The target is Nucleoid-associated protein CL889_04565, from Terrabacteria group.

Target sequence, possibly one domain of the protein: MKWKQPQPKGNRNLLKQAQQIQSQIAKAQEEMDIAKVESSAGGGAVKVIATGKQTIDSITIDPSVIDAEDIDLLQDLIMTAVNDALEKSKALVNERMGAITGGLGLPGIL

Starting binder, a nanobody, with residues numbered sequentially: EVQLVESGGGLVQAGGSLRLSCAASGFAIGKHLTYWYRQAPGKEREWVAAINRTGIINYADSVKGRFTISRDNSKNTVYLQMNSLKPEDTAVYYCNVALRLPSGRIEDYWGQGTQVTVSS

A model of the two together, with the target as the first chain:
């Protein structure tokens, strides 16, 4: 028998859409790996830059917050800025991935 | 409710003086790190003076010897005395308090700013 039964259009459309999403996710991941976000505490006296990979790129500390009599303040400034930068990094990645799913309108992407 | 209100800005000739006030409500200003920041048109915001809870004071190099930060805990107010003003001191001046929450998280509070203009 020479006849080939074609796949149903619905299944083929879902496969193509899944492959497009996979490609767009891979490209977005590469963009996010080099993306940078910044947070600060103490009005900018401590600044932290994080990457889309959720690593810390740099920490900048202004000498005005250095006080040997109050090390806990410096620690809290750093922790605040670091945690905020990591949260911004997560939000950036989530927004970019959400744009991929929302822009394509694909049900069942979980 | 935490509030910071700056006042005392204005127009002054070069060589003149101004005294800025940052009045706080809703918390004790003397228990926290307080900054004076400034932002000139087209420039990044920069700190100029700081006073911490233990009374340690720091100044930016550009204002050392001309500006004096002080605190009056009975009035819950931080001051910036600005002497020998120069045109490059022209900026909006902001009060910032780094408020340490019981959790250890630092919350930055800012006033609305007060304009300082120094004419030549």
């Amino acid at each position: 028998m020479k006849w080939k039964q074609p796949q149903p259009k619905g299944n083929r459309n879902l496969l193509k859409q899944a492959q497009q999403i996979q490609s767009q996710i891979a490209k977005a991941q590469e963009e996010m790996d080099i993306a940078k976000v910044e947070s600060s505490a103490g009005g900018g006296a401590v600044k932290v830059i994080a990457t889309g990979k959720q690593t810390i790129d740099s920490i900048t500390i202004d000498p005005s917050v250095i006080d040997a009599e109050d090390i806990d303040l410096l620690q809290d400034l750093i922790m605040t800025a670091v945690n905020d930068a990591l949260e911004k990094s997560k939000a950036l990645v989530n927004e970019r991935m959400g744009a991929i799913t929302g822009g394509l309108g694909l049900p069942g992407i979980l | 409710e935490v509030q910071l209100v700056e006042s005392g800005g204005g127009l002054v000739q070069a060589g003149g003086s101004l005294r800025l006030s940052c009045a706080a409500s809703g918390f004790a200003i003397g228990k926290h790190l307080t900054y004076w920041y400034r932002q000139a048109p087209g420039k990044e915001r920069e700190w100029v003076a700081a006073i911490n809870r233990t009374g340690i004071i720091n100044y930016a190099d550009s204002v050392k010897g001309r500006f004096t930060i002080s605190r009056d805990n009975s009035k819950n107010t931080v001051y910036l005395q600005m002497n020998s003003l120069k045109p490059e001191d022209t900026a909006v001046y902001y009060c910032n308090v780094a408020l340490r929450l019981p959790s250890g998280r630092i919350e930055d509070y800012w006033g609305q700013g007060t304009q300082v203009t120094v004419s030549s």

Both the structures and the effects of the edits described here are computed by a structure prediction model, not measured, and may not reflect real binding.

In terms of binding the target, L33I presumably makes the binder far inferior to the starting design, which stays the running best. Leu33, in the binder's first loop, packs against the target's Leu73. With isoleucine the model settles on no trusted pose, so no new contacts can be read. Both side chains are nonpolar and equal in size, so the contacts do not explain the drop; a sensitivity to side-chain shape is one possibility.

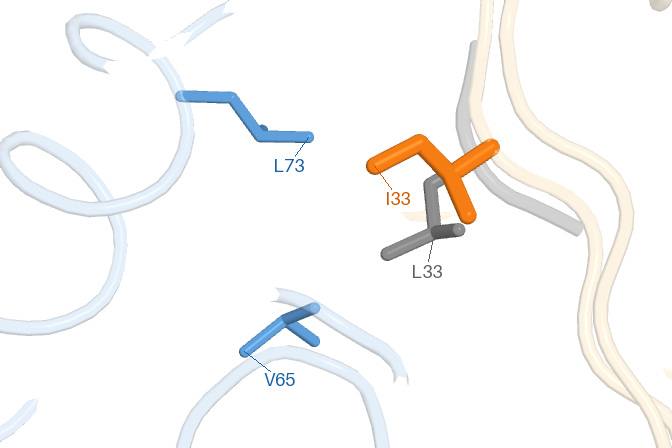
L33I laid onto the earlier design's pose, with the old side chain in gray, the new one in orange and the target's Val65 and Leu73 in blue. Only one of the repeated predictions is pictured each time, with dashes for its possible hydrogen bonds; the text goes by what most predictions agree on, which may be fewer bonds.

The L33G, I56T variant binds the target much worse, probably, so the starting design is still the running best. Leu33 touches target Leu73, and Ile56, in the second loop, packs on target Asp67. Neither replacement can be placed reliably. Glycine has no side chain to offer Leu73, which may contribute, but the two edits cannot be separated.

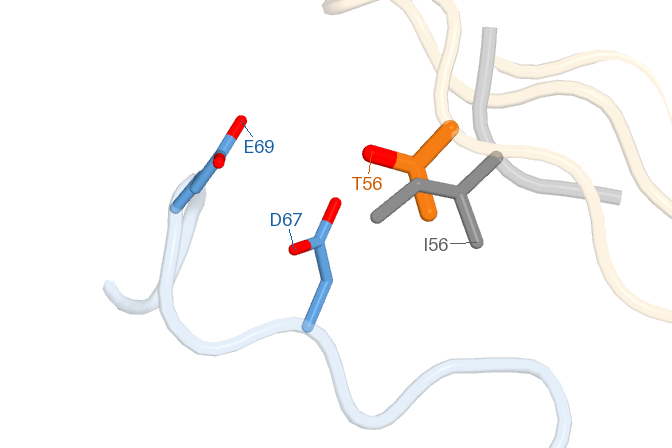
Close-up of I56T with the target's Asp67 and Glu69.

I106Q appears to impair binding to the target severely, and the running best does not change. Ile106 sits in the third loop, packing on the target's Asp76, Leu77 and Thr80, while its own backbone hydrogen-bonds to Thr80. After the edit the predicted placement is no longer dependable. Glutamine is polar, and probably suits the neighborhood of Leu77 less well than isoleucine does.

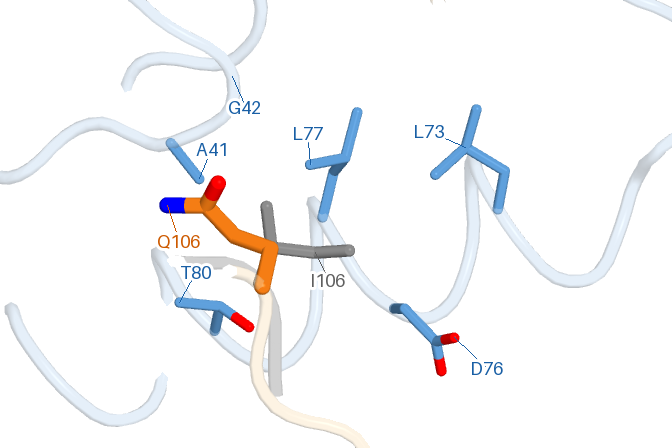
Close-up of I106Q with the target's Ala41, Gly42, Leu73, Asp76, Leu77 and Thr80.

Predicted affinity for the target after N52K and D108W together: strongly reduced. The starting design remains the running best. Asn52, in the second loop, hydrogen-bonds to the target's Asp67; Asp108, in the third, packs on Gly42 and uses its side chain to hydrogen-bond to the backbone of Gly42 and Gly43. No reliable pose replaces these contacts. Tryptophan is far bulkier than aspartate and may crowd the glycines, though lysine could share the blame.

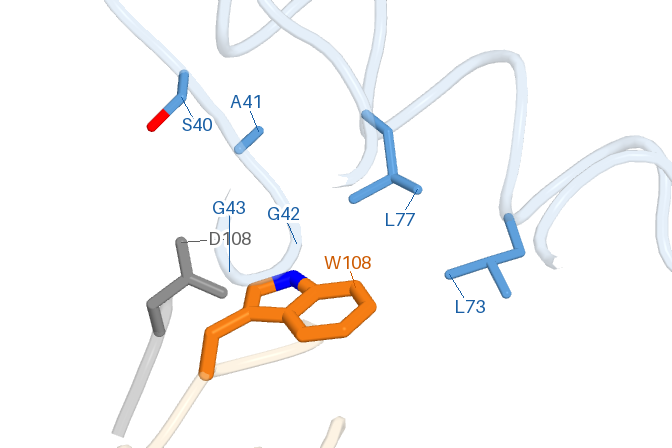
Close-up of D108W with the target's Ser40, Ala41, Gly42, Gly43, Leu73 and Leu77.

In terms of binding the target, G104P with I106L presumably makes the binder far inferior to the running best, which is kept. Gly104, in the third loop, only grazes target Asp76 and Thr80, whereas Ile106 packs on Asp76, Leu77 and Thr80. The new arrangement cannot be modelled with confidence. Leucine is as nonpolar as isoleucine, so lost greasiness is not the answer; proline's rigidity may disturb the loop, but the pair leaves this open.

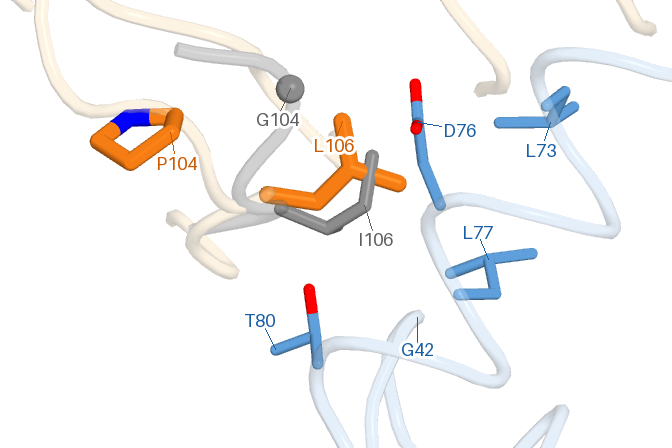
Close-up of I106L and G104P with the target's Gly42, Leu73, Asp76, Leu77 and Thr80.

The A50S, R105Y variant binds the target about equally well, probably, and the running best is not replaced. Residue 50, in the second loop, makes only slight contact with target Ser64 in either form. In the third loop, Arg105 packs on Thr80 and forms a salt bridge with Asp84; Tyr105 packs on both and hydrogen-bonds to Asp84. Tyrosine's ring and polar group plausibly make up for the lost charge, even as Tyr35 and Tyr37 give up some contacts.

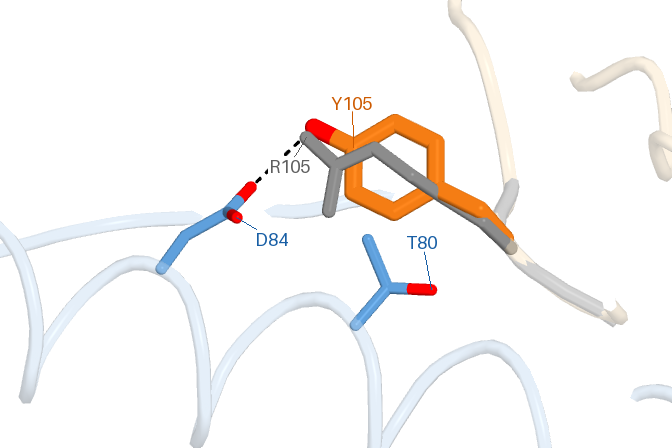
Close-up of R105Y with the target's Thr80 and Asp84.

T54I together with A98K appears to impair binding to the target badly, so neither edit is carried forward. Thr54, in the second loop, hydrogen-bonds to target Asp67, and Ala98, in the third, lies lightly against Gly42. The altered design has no trustworthy pose. Isoleucine's side chain cannot make Thr54's hydrogen bond, a likely part of the cost, but the share due to lysine is unknown.

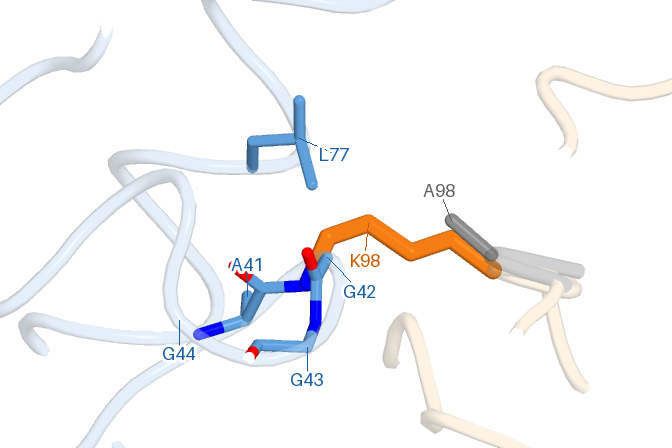
A98K laid onto the earlier design's pose, with the target's Ala41, Gly42, Gly43, Gly44 and Leu77.

Predicted affinity for the target after R100N and D108R: greatly reduced, leaving the running best in place. Both positions are in the third loop. Arg100 packs on the target's Asp72 and pairs with Asp76, while Asp108 hydrogen-bonds to the backbone of Gly42 and Gly43. The model offers no firm replacement for either set of contacts. Swapping aspartate for a longer, oppositely charged arginine may be poorly tolerated beside the glycines, but this design cannot isolate it.

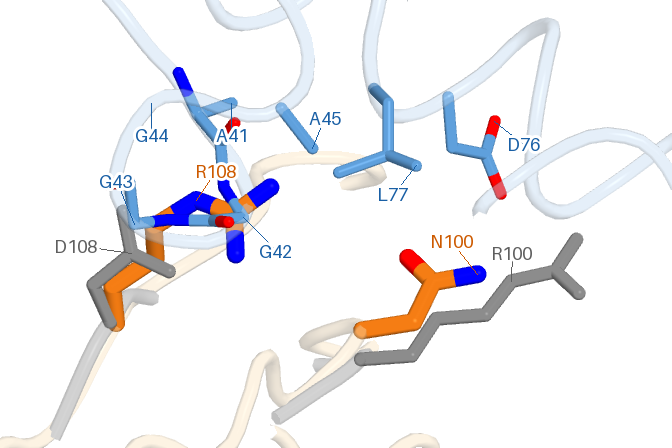
R100N and D108R laid onto the earlier design's pose, with the target's Ala41, Gly42, Gly43, Gly44, Ala45, Asp76 and Leu77.

In terms of binding the target, N58H plus I106T presumably makes the binder far inferior to the running best, which stands. Asn58, in the second loop, packs on target Ser64; Ile106 covers Asp76, Leu77 and Thr80. Once more the pose is too uncertain to read. Threonine is smaller and more polar than isoleucine, so it probably fills the space near Leu77 less well, with histidine's part unresolved.

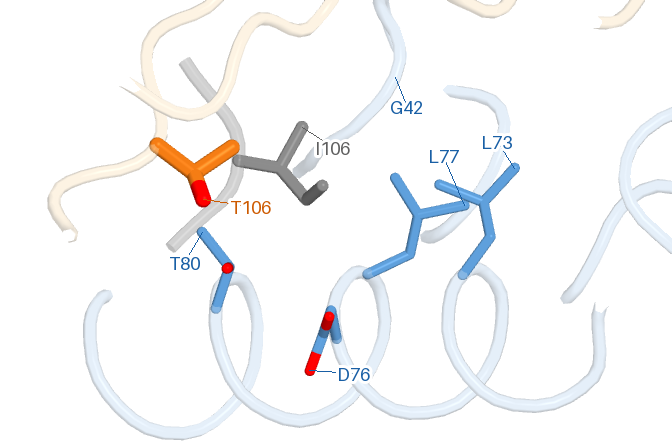
I106T laid onto the earlier design's pose, with the target's Gly42, Leu73, Asp76, Leu77 and Thr80.

The K31R, G104R variant binds the target better, probably, and becomes the running best with both edits. Residue 31, in the first loop, has no lasting contact with the target before or after. Residue 104 changes more: a glycine that only brushed Asp76 and Thr80 becomes an arginine that packs on and pairs with Asp76 and hydrogen-bonds to Gln75. The added positive charge beside an acidic residue is a reasonable explanation, though K31R was not tested apart.

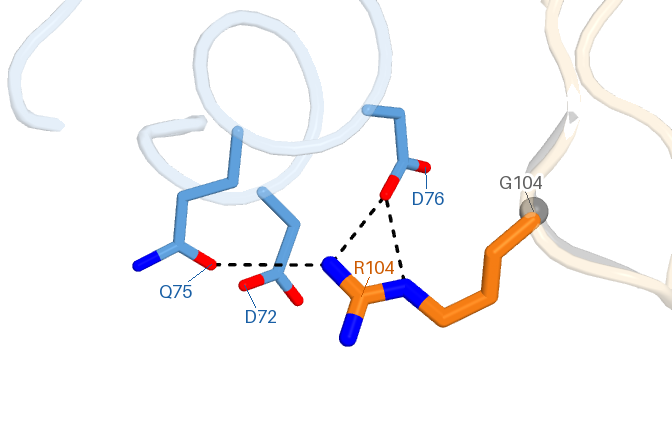
Close-up of G104R with the target's Asp72, Gln75 and Asp76.

N52L appears to improve binding to the target, and it joins the running best. Asn52 hydrogen-bonds to target Asp67. Leu52 gives that up and packs on Val65 and Asp67 instead, while Leu33 also gains contact with Val65. A nonpolar side chain likely suits Val65 better than asparagine, enough to outweigh the lost hydrogen bond and some lost contacts of Arg100 and Arg104.

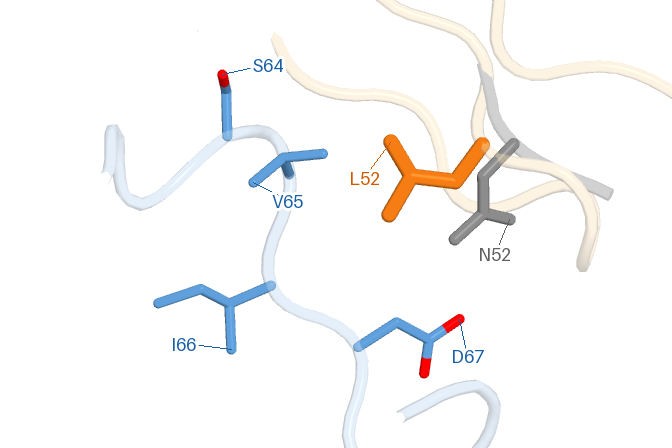
Close-up of N52L with the target's Ser64, Val65, Ile66 and Asp67.

Predicted affinity for the target after L52R and I56W: reduced. The running best keeps Leu52 and Ile56. Arg52's side chain hydrogen-bonds to the backbone of target Ser64 and Ile66 and still packs on Asp67, but contact with Val65 is gone. Trp56 makes only light contact with Ile66 and Asp67. Losing nonpolar cover over Val65, from Leu33 as well as Leu52, may explain the decline, but the edits came together.

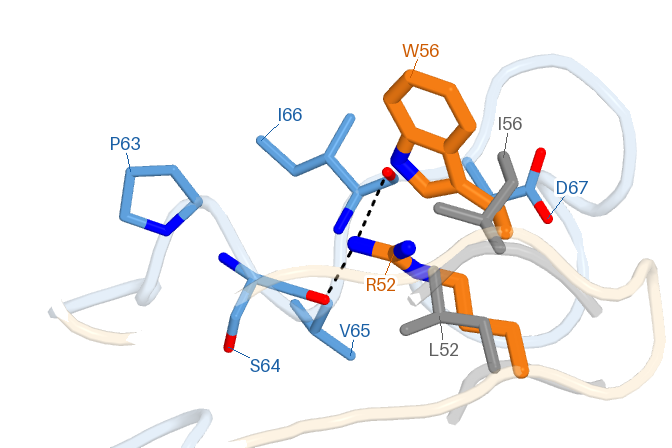
Close-up of L52R and I56W with the target's Pro63, Ser64, Val65, Ile66 and Asp67.

In terms of binding the target, R104H with R105Y presumably makes the binder on par with the running best, which is retained. His104 still packs on target Asp76, with a hydrogen bond in place of Arg104's salt bridge. Tyr105 packs on Thr80 and Asp84 and hydrogen-bonds to Asp84, where Arg105 had a salt bridge. Polar contacts seem to stand in adequately for the charged ones.

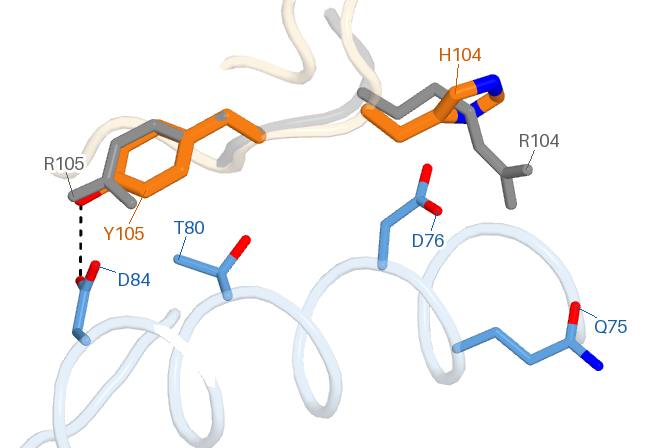
Close-up of R105Y and R104H with the target's Gln75, Asp76, Thr80 and Asp84.

The I56K variant binds the target about equally well, probably, so the running best still has Ile56. Isoleucine packs on target Asp67; lysine's side chain instead hydrogen-bonds to the backbone of Ile66, and neighboring Thr54 now packs on Glu69. One modest contact appears to be traded for another.

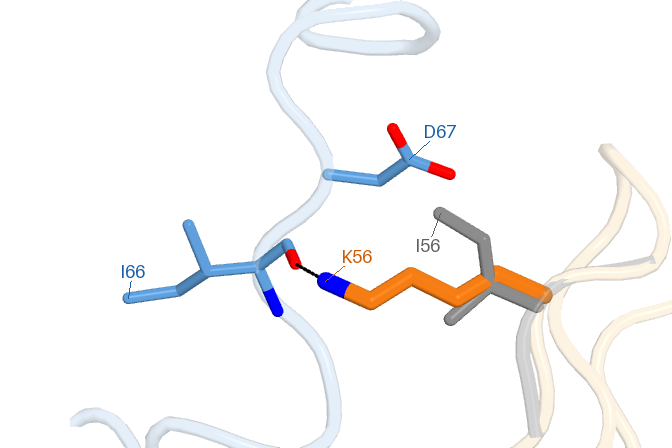
Close-up of I56K with the target's Ile66 and Asp67.

R53M and N96L together appear to have no real effect on binding to the target, and neither is adopted. Arg53, in the second loop, pairs with target Asp70 and packs on Leu73; Met53 hardly meets Asp70. Leu96, in the third loop, gains packing on Gly42. Meanwhile Arg100 pairs with Asp70 and Arg104 with Asp72, so other positive charges may compensate for the one removed.

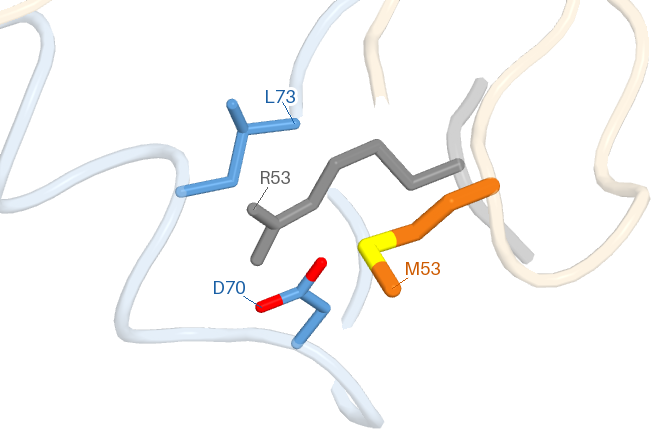
Close-up of R53M with the target's Asp70 and Leu73.

Predicted affinity for the target after Y35N and R105G: reduced, with the running best unchanged. Tyr35, at the first loop, packs on target Ala45 and Ser64 and hydrogen-bonds to Ser64; Asn35 has only a side-chain hydrogen bond to the backbone of Gly42. Gly105 loses the salt bridge with Asp84. Both replacements are smaller and leave less contact, a plausible cause that cannot be divided between them.

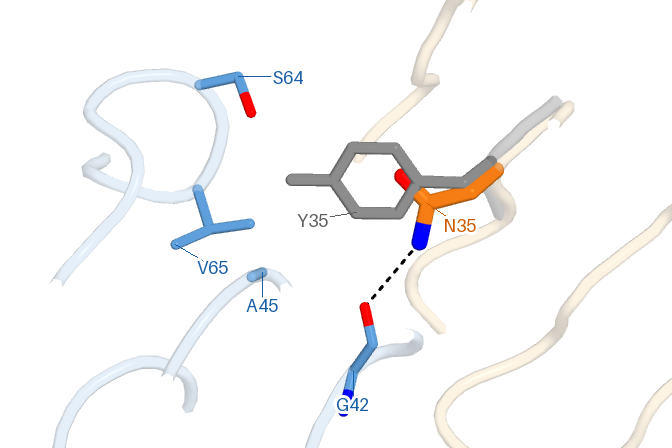
Close-up of Y35N with the target's Gly42, Ala45, Ser64 and Val65.

In terms of binding the target, I56K combined with R100T presumably makes the binder superior to the running best, and both edits are carried forward. Lys56 again hydrogen-bonds to the backbone of target Ile66. Thr100 scarcely meets Asp76, where Arg100 had a salt bridge, but Arg53 now pairs with that aspartate and Leu33 reaches Leu77. Since I56K alone made no clear difference in the same background, the gain points to R100T or to the combination; perhaps a third arginine near Asp76 was unnecessary.

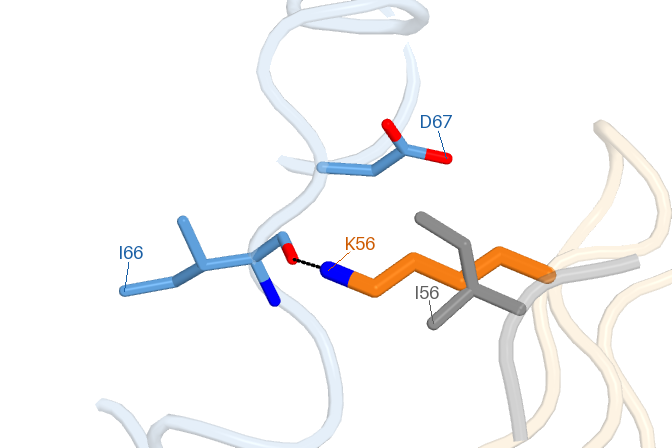
Close-up of I56K with the target's Ile66 and Asp67.

The R53A, R104Y variant binds the target much worse, probably, and the running best is kept. Arg53 pairs with target Asp70 and Asp76 and packs on Leu73; Arg104 pairs with Asp72 and Asp76. With both replaced, the model cannot place the binder securely. Removing two positive charges from an acidic patch at once is a likely cause, with no way to weigh one against the other.

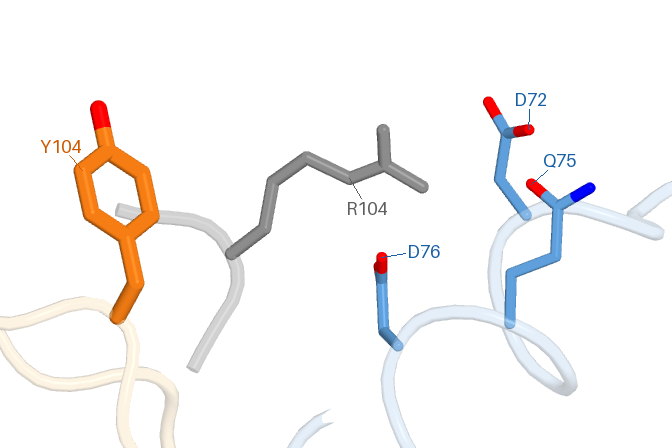
R104Y laid onto the earlier design's pose, with the target's Asp72, Gln75 and Asp76.

L52Q with I106W appears to impair binding to the target severely, so Leu52 and Ile106 stay. Gln52 still packs on target Val65 and Asp67 and adds side-chain hydrogen bonds to the backbone of Ser64 and Val65. Trp106 touches more residues than isoleucine did, among them Ser40, Ala41 and Gly42, yet Leu33 loses Val65 and Leu77, and Arg53 loses its pairing with Asp76. The contact changes alone do not account for so large a drop; tryptophan's bulk may disturb its neighbors.

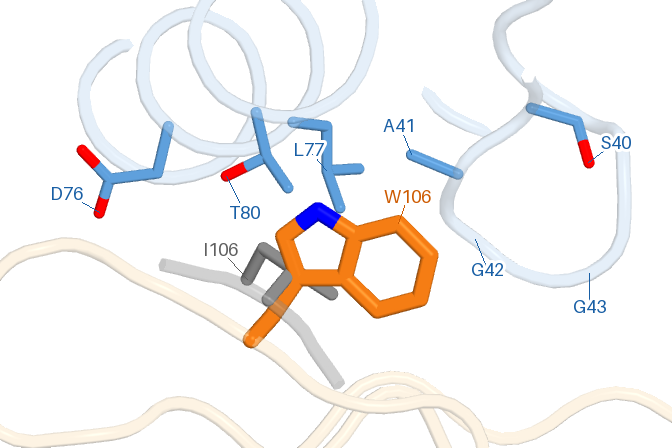
Close-up of I106W with the target's Ser40, Ala41, Gly42, Gly43, Asp76, Leu77 and Thr80.

The overall best is therefore the design carrying K31R, G104R, N52L, I56K and R100T, predicted to bind far better than the starting nanobody: EVQLVESGGGLVQAGGSLRLSCAASGFAIGRHLTYWYRQAPGKEREWVAAILRTGKINYADSVKGRFTISRDNSKNTVYLQMNSLKPEDTAVYYCNVALTLPSRRIEDYWGQGTQVTVSS

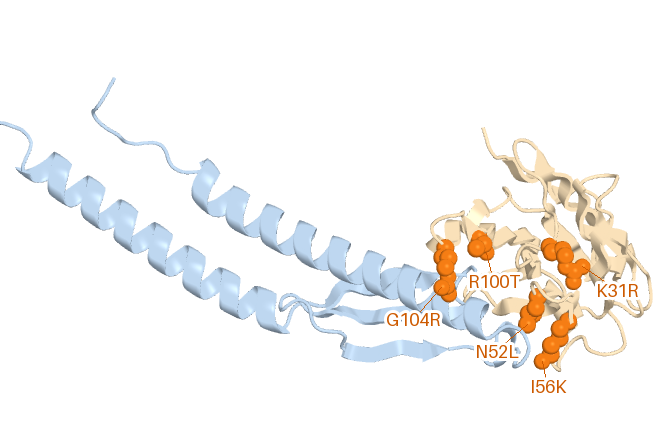
The whole complex, with the target in pale blue, the binder in pale orange and the side chains that differ from the start as orange spheres.

What the predictions favor is a nonpolar core ringed by positive charge. At the core, Leu33 and Ile106 meet the target's Leu73 and Leu77. Isoleucine at 33 and glutamine at 106 are each strongly disfavored on their own, and every other design changing either residue also does far worse, so both are best left alone. Leucine at 52 adds cover over Val65, and is the one gain here that a single edit isolates.

Around that core, the target's Asp70, Asp72 and Asp76 favor arginine at 53 and 104. Either can apparently be replaced in some company, but losing both together is costly. Position 100 does not seem to need its arginine once these two are in place. At 105, a side chain that reaches Thr80 and Asp84 seems to be enough: arginine and tyrosine look interchangeable, while glycine appears only in a weaker pair. Lysine at 56 is acceptable, and possibly helpful alongside Thr100.

At the edge, Tyr35 contacts Ala45 and Ser64, and Asp108 hydrogen-bonds to the glycine backbone at 42 and 43. Keeping both is prudent, as is keeping Thr54 near Asp67, though their replacements were only tried alongside other edits. The things to avoid are polar or oversized side chains at 106, the loss of several arginines at once, and the assumption that more contacts must mean stronger predicted binding.